# A nanobody against the copper chaperone PCu(A)C

The target is the copper chaperone PCu(A)C from Sphingomonas, possibly a single domain of it. The binding site consists mostly of strands, with some adjoining loop residues. The binder is a 116-residue nanobody.

Target sequence: MTCASLLPSTGGLPRVRRRPMPTIRRTLPALLAALLAAGCGPKPGTVAVEQAWTRETAPGQSMAAVYFTISNDGAEDRLLAPTVVAPAGARASLHTGSMAGGVMRMRPAADGIAVPEGTTRLAPGGAHVMIEGLPGPLKAGGQLRLQLRFRVAGTRAVSVPVLPAGSAGPAA

Starting nanobody: EVKLVESGGGLVQPGGSLRLSCAASGSIFSFEAVGWYRQTPGKQRDLVADITDNDEPWYGDSVKGRFTISRDNTKNTVYLQMNSLKPEDTAVYYCYGVRNNGKNYWGQGTQVTVSS

Numbering is sequential along each chain and follows no antibody scheme. The site includes the target's Thr83, Val85, Arg145, Gln147 and Arg149 on strands and Ala88 in a loop.

All structures and effects described here come from computational prediction, not measurement. Each variant carries substitutions in the nanobody and is compared with the baseline, the best design up to that point.

## Aspartate 50 to asparagine

Q: What happens when aspartate 50 in CDR2 changes to asparagine?

A: Predicted affinity falls sharply. Asp50 rests against the target's Val85 and forms a salt bridge with Arg145, whereas the variant has no reliable modelled placement. Asparagine is similar in size but neutral, which suggests that the charge matters.

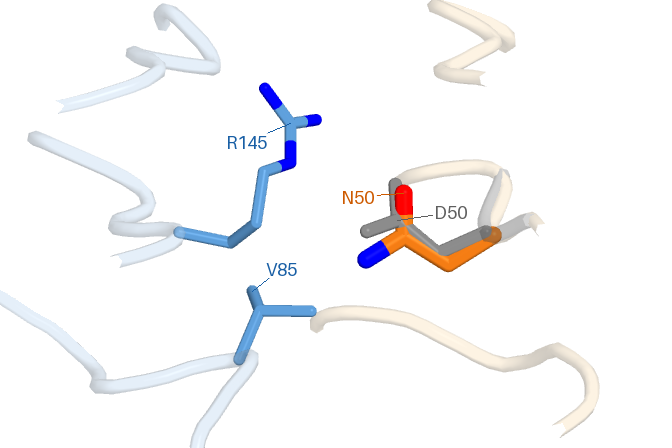
Aspartate 50 to asparagine, overlaid on the baseline pose near Val85 and Arg145, with the old side chain gray, the new one orange and target residues blue. These views use one predicted model apiece and draw its polar contacts as dashes; the description keeps to bonds found in a majority of the models.

## Tyrosine 96 to phenylalanine

Q: What is the effect of changing tyrosine 96 in CDR3 to phenylalanine?

A: Computed binding goes up, and this variant becomes the baseline. Tyr96 hydrogen-bonds to the backbone of the target's Val85 and touches Ala88. Phe96, lacking the hydroxyl, packs against Val85 instead. A nonpolar ring may suit this hydrophobic patch well enough to outweigh the lost bond.

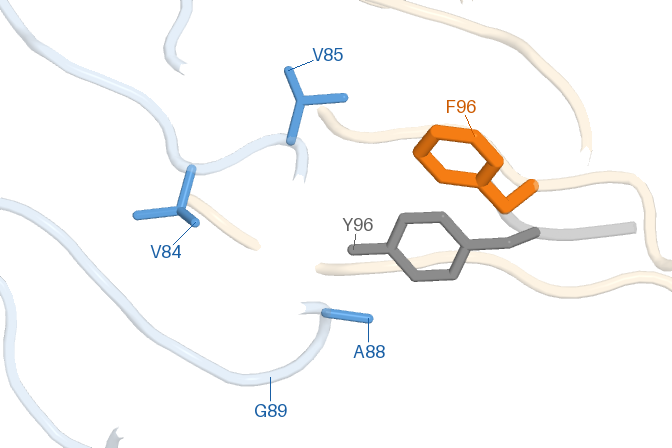
Tyrosine 96 to phenylalanine, with the target's Val84, Val85, Ala88 and Gly89.

## Aspartate 53 to glycine, arginine 99 to tyrosine

Q: What follows from aspartate 53 to glycine in CDR2, with arginine 99 to tyrosine in CDR3?

A: The variant is predicted to bind worse. Asp53 forms a salt bridge with the target's Arg149 and a hydrogen bond with Thr155, while glycine makes no lasting contact. Position 99 only grazes Thr83 either way. The lost polar contacts are a plausible cause, but either substitution could contribute.

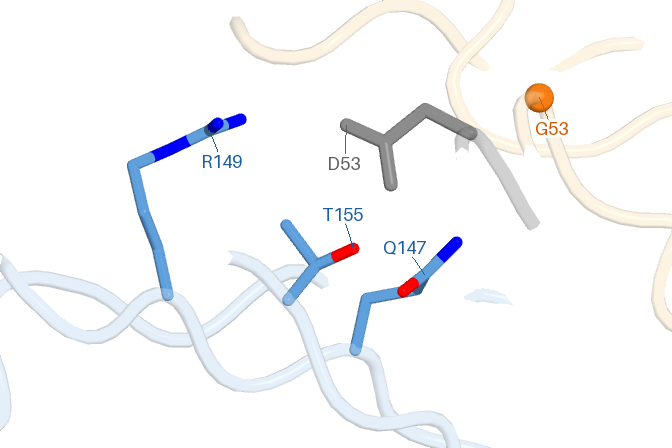
Aspartate 53 to glycine, with the target's Gln147, Arg149 and Thr155.

## Glutamate 32 to aspartate, valine 98 to serine

Q: How does glutamate 32 to aspartate in CDR1 fare alongside valine 98 to serine in CDR3?

A: Computed binding goes down steeply, leaving no dependable pose. In the baseline, Glu32 touches the target's Thr83 and pairs with Arg149, and Val98 lies against Thr83 and Val85. A shorter acid may reach less well, and serine offers less nonpolar surface, but these effects cannot be separated.

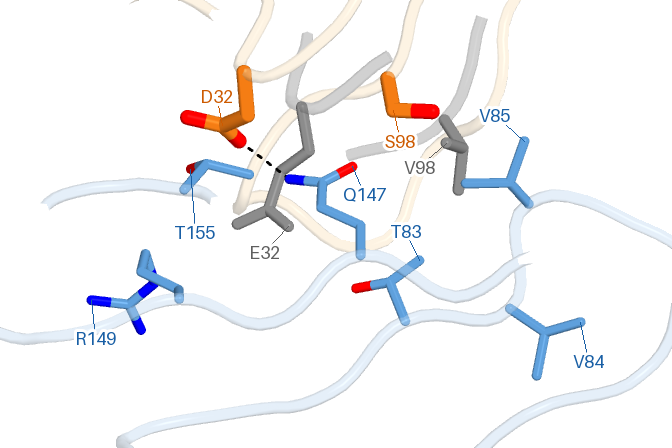
Glutamate 32 to aspartate and valine 98 to serine, with target residues including Thr83, Val85 and Arg149.

## Valine 98 to phenylalanine, asparagine 104 to alanine

Q: What do valine 98 to phenylalanine and asparagine 104 to alanine do in CDR3?

A: The pair is predicted to bind much worse, and the complex becomes uncertain. Val98 fits against the target's Thr83 and Val85, where a large ring might crowd the interface. Asn104 only brushes Ala88 and Gly89, though its replacement may matter too.

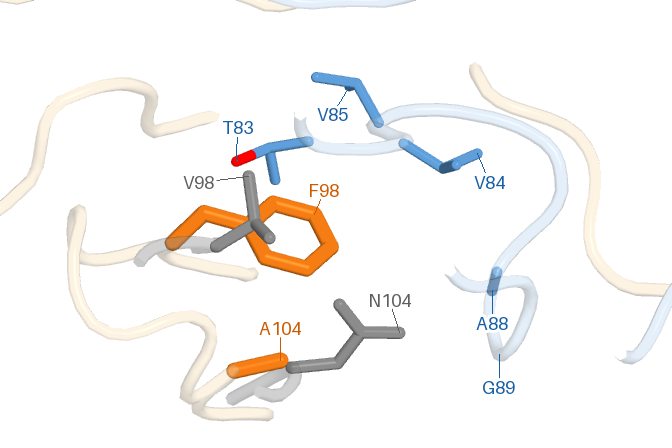
Valine 98 to phenylalanine and asparagine 104 to alanine, with the target's Thr83, Val84, Val85, Ala88 and Gly89.

## Arginine 99 to glycine

Q: What does arginine 99 to glycine do on its own?

A: Predicted affinity falls. Arg99 makes only glancing contact with the target's Thr83, and glycine makes no steady contact. So small a loss hardly explains the result; glycine may loosen CDR3.

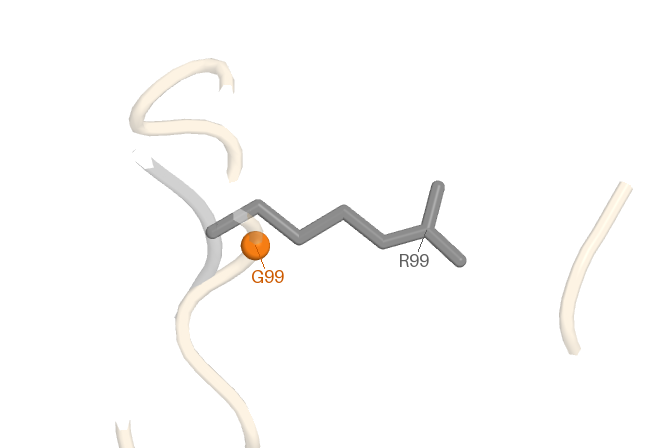
Arginine 99 to glycine, with the earlier binder overlaid on the new pose and no target residue near enough to draw.

## Arginine 99 to proline, glycine 102 to serine

Q: What comes of arginine 99 to proline with glycine 102 to serine, both in CDR3?

A: Computed binding drops a long way. The faint contact between position 99 and the target's Thr83 disappears, and position 102 has no stable contact before or after. Elsewhere, the nanobody's Asp53 loses its salt bridge to Arg149. Both substitutions restrict the backbone, so a reshaped loop may disturb the wider fit.

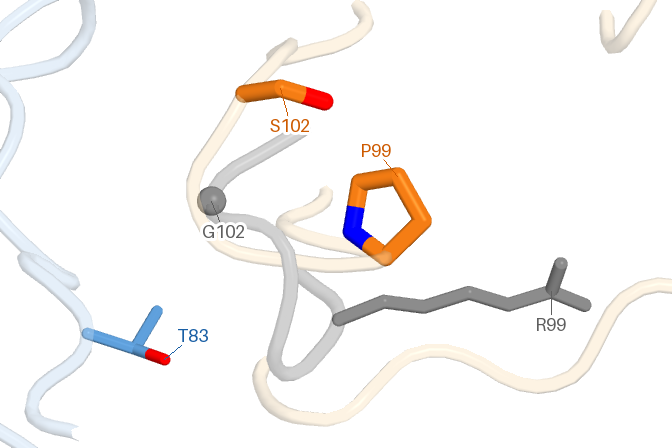
Arginine 99 to proline and glycine 102 to serine, with the target's Thr83.

## Threonine 52 to arginine, arginine 99 to histidine

Q: How does the design respond to threonine 52 to arginine in CDR2, plus arginine 99 to histidine?

A: It is predicted to bind far worse, with no trustworthy pose. Thr52 sits against the target's Gln147, while Arg99 scarcely reaches Thr83. Arginine at 52 would bring bulk and positive charge near the target's Arg145, a possible conflict, although His99 may share the blame.

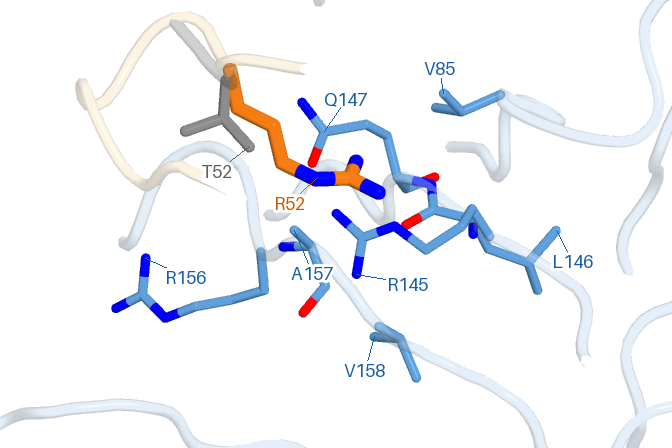
Threonine 52 to arginine, overlaid on the baseline pose near target residues including Val85, Arg145 and Gln147.

## Aspartate 50 to tryptophan, arginine 99 to histidine

Q: What if aspartate 50 to tryptophan accompanies arginine 99 to histidine?

A: Predicted affinity plunges, and the nanobody finds no convincing placement. Tryptophan cannot reproduce Asp50's salt bridge to the target's Arg145 and may crowd Val85. Arg99 has little contact to lose, but the effect of histidine there is not isolated.

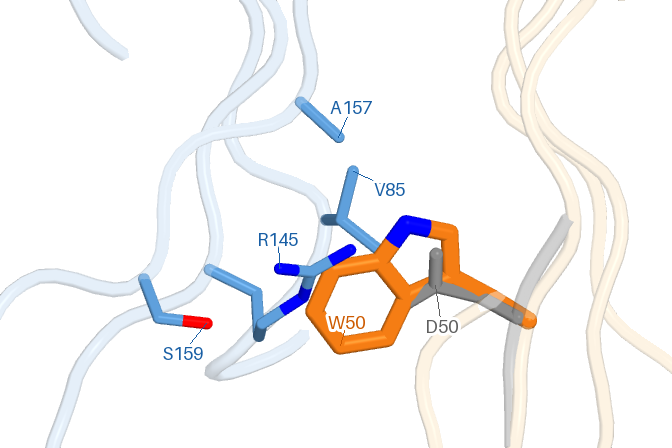
Aspartate 50 to tryptophan, overlaid on the baseline pose near the target's Val85, Arg145, Ala157 and Ser159.

## Alanine 33 to aspartate

Q: What is the result of alanine 33 to aspartate in CDR1?

A: Computed binding goes down heavily, and no clear pose emerges. Ala33's methyl group meets the target's Val85. Aspartate would press a charge against that hydrophobic side chain, probably shedding water without a compensating partner.

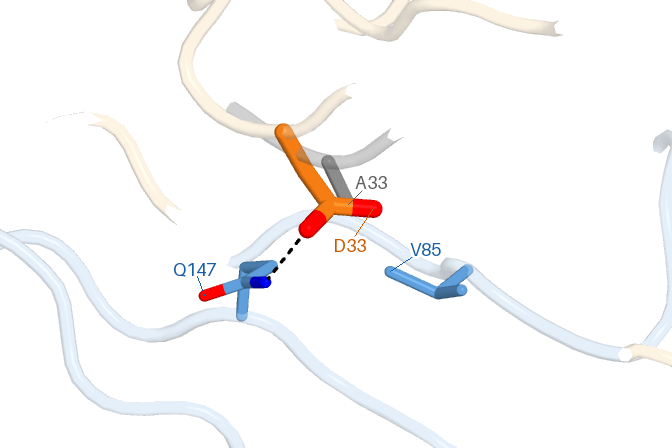
Alanine 33 to aspartate, with the target's Val85 and Gln147.

## Aspartate 50 to asparagine, asparagine 100 to tyrosine

Q: What happens when aspartate 50 to asparagine is paired with asparagine 100 to tyrosine in CDR3?

A: This variant is predicted to bind much worse and lacks a reliable pose. Asn100 only skims the target's Thr83, while Asn50 gives up the charge that pairs with Arg145. Asn50 alone already causes a large predicted loss, so this says little about Tyr100 except that it brings no rescue.

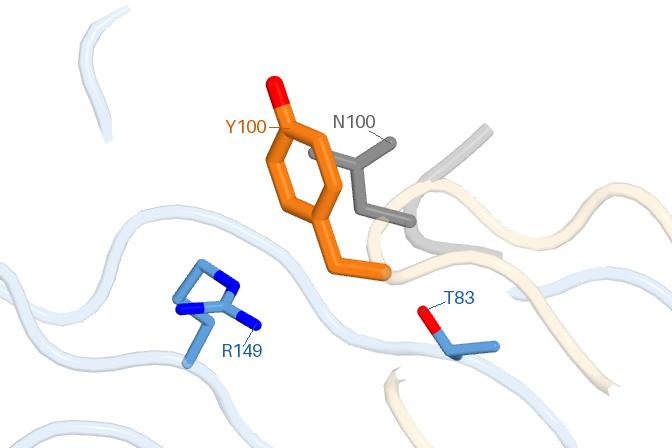
Asparagine 100 to tyrosine, overlaid on the baseline pose near the target's Thr83 and Arg149.

## Aspartate 50 to serine

Q: How does aspartate 50 to serine fare?

A: Predicted affinity falls markedly, with the binding arrangement unresolved. Serine is small and neutral, offering less surface to the target's Val85 and no salt bridge to Arg145. As with asparagine, polarity alone seems insufficient.

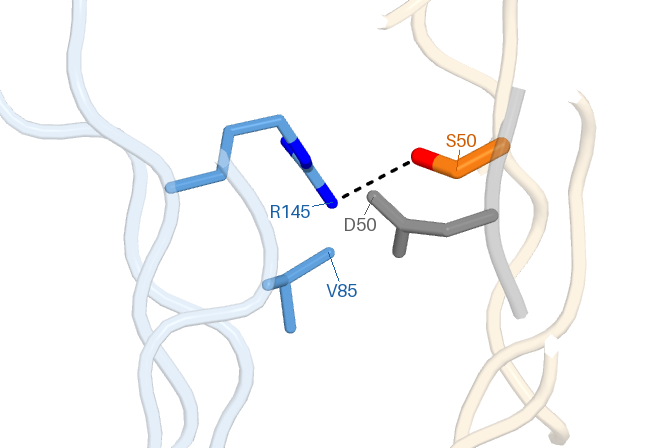
Aspartate 50 to serine, with the target's Val85 and Arg145.

## Glutamate 32 to serine, aspartate 50 to glutamate

Q: What do glutamate 32 to serine and aspartate 50 to glutamate do together?

A: Predicted affinity rises, and both substitutions join Phe96 in the baseline. Position 32 trades its contact with the target's Thr83 and its salt bridge to Arg149 for hydrogen bonding to Gln147, partly through backbone. Glu50 keeps the Val85 contact and the Arg145 salt bridge.

Other nanobody residues adjust. Phe96 now meets Ala88, and Asn100 makes a backbone hydrogen bond with Thr83 and lies against Arg149. Thr52 loses its contact with Gln147, and Asp53 its salt bridge to Arg149. The longer acid and smaller CDR1 residue may let the nanobody settle differently, but neither can be credited alone.

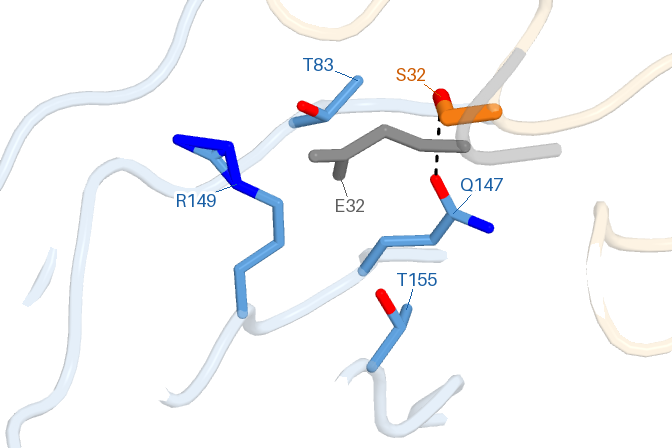
Glutamate 32 to serine, with the target's Thr83, Gln147, Arg149 and Thr155.

## Phenylalanine 96 to tyrosine, asparagine 100 to serine

Q: What follows from phenylalanine 96 to tyrosine with asparagine 100 to serine?

A: Computed binding goes down substantially, and the nanobody shifts on the target. Phe96 packs against the target's Ala88, whereas Tyr96 just grazes Val84 and Val85. Ser100 lacks Asn100's backbone hydrogen bond with Thr83 and hardly reaches Arg149. This fits the earlier preference for phenylalanine, though either substitution could drive the loss.

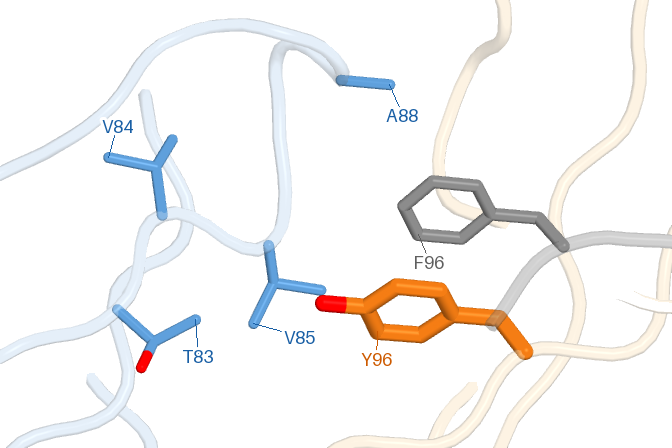
Phenylalanine 96 to tyrosine, with the target's Thr83, Val84, Val85 and Ala88.

## Tryptophan 58 to glycine, asparagine 101 to aspartate

Q: What is the effect of tryptophan 58 to glycine in CDR2, with asparagine 101 to aspartate in CDR3?

A: The design is predicted to bind far worse and has no well-defined pose. Trp58 lies against the target's Arg145, and glycine removes that broad aromatic surface. Asn101 has no persistent target contact, making the lost ring the likelier, though unproven, cause.

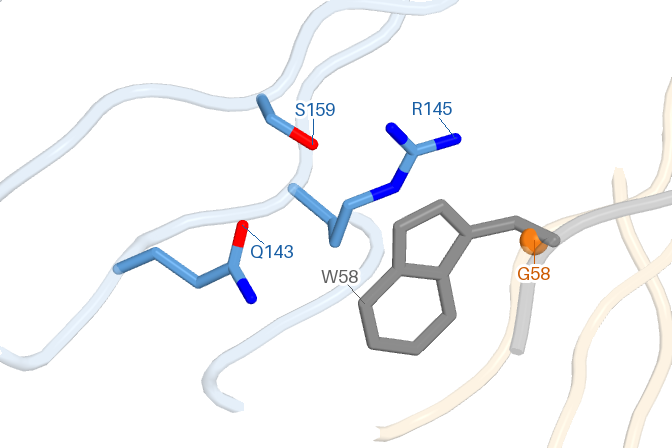
Tryptophan 58 to glycine, overlaid on the baseline pose near the target's Gln143, Arg145 and Ser159.

## Serine 32 to threonine

Q: What does serine 32 to threonine do?

A: Computed binding holds about level, and the baseline keeps serine. Threonine preserves the hydrogen bonding to the target's Gln147 and adds packing against Thr83 and Gln147. Its extra methyl group seems to fit without clear benefit.

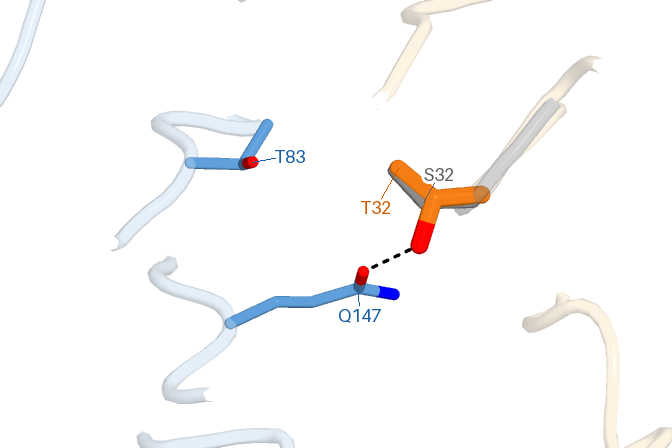
Serine 32 to threonine, with the target's Thr83 and Gln147.

## Serine 32 to asparagine, glutamate 50 to arginine

Q: What comes of serine 32 to asparagine with glutamate 50 to arginine?

A: Predicted affinity falls steeply, and the complex cannot be placed with confidence. Arginine puts a positive charge where Glu50 pairs with the target's Arg145, probably causing repulsion. Asparagine might also disturb Ser32's hydrogen bonding to Gln147, but it is not tested alone.

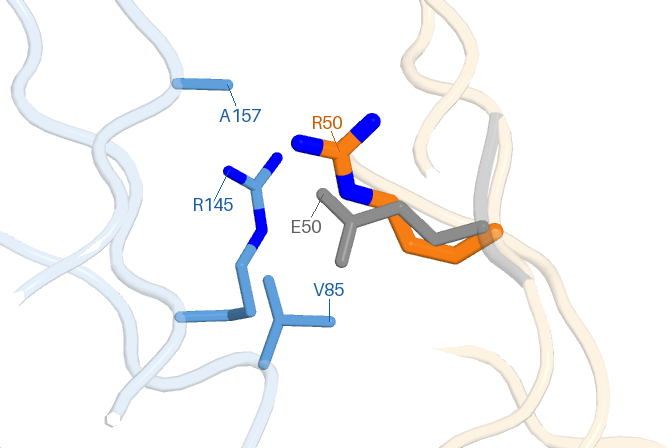
Glutamate 50 to arginine, overlaid on the baseline pose near the target's Val85, Arg145 and Ala157.

## The resulting design

The best design carries glutamate 32 to serine, aspartate 50 to glutamate and tyrosine 96 to phenylalanine. It is predicted to bind far better than the starting nanobody, with moderate confidence in the modelled interface.

Final sequence: EVKLVESGGGLVQPGGSLRLSCAASGSIFSFSAVGWYRQTPGKQRDLVAEITDNDEPWYGDSVKGRFTISRDNTKNTVYLQMNSLKPEDTAVYYCFGVRNNGKNYWGQGTQVTVSS

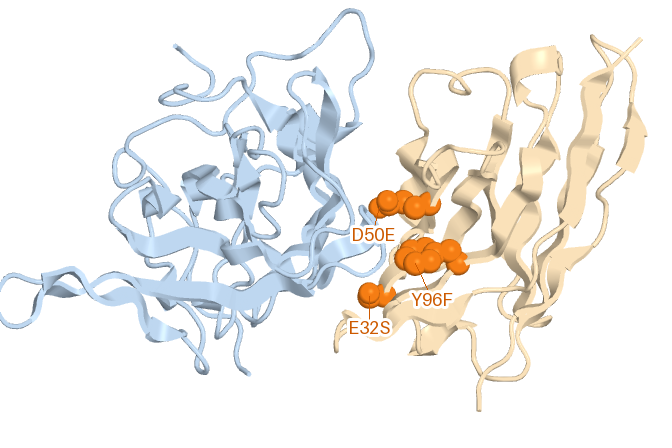
The whole final complex, with the target pale blue, the nanobody pale orange and side chains that differ from the start as orange spheres.

## What this target wants from a binder

The predictions favor an acid at nanobody position 50, facing the target's Arg145, with Trp58 against the same arginine. Glutamate is preferred here in combination with Ser32. At position 32, serine or threonine hydrogen-bonds to the target's Gln147 about equally well.

Along the target's Thr83 to Ala88, they favor nonpolar side chains: small Ala33 against Val85, Val98 against Thr83 and Phe96 against Ala88. Framework residues Tyr37, Leu47 and Trp106 also contact this stretch, though none is varied. In CDR3, Asn100 meets the target's Thr83 and Arg149, and Asn104 hydrogen-bonds to the backbone of Gly89.

The clearest things to avoid are a neutral residue at 50, an acid at 33 and glycine at 99, where arginine appears useful despite its slight contact. Paired substitutions argue more tentatively against positive charge at 50 or 52, removal of the ring at 58, a polar or bulky residue at 98 and proline at 99.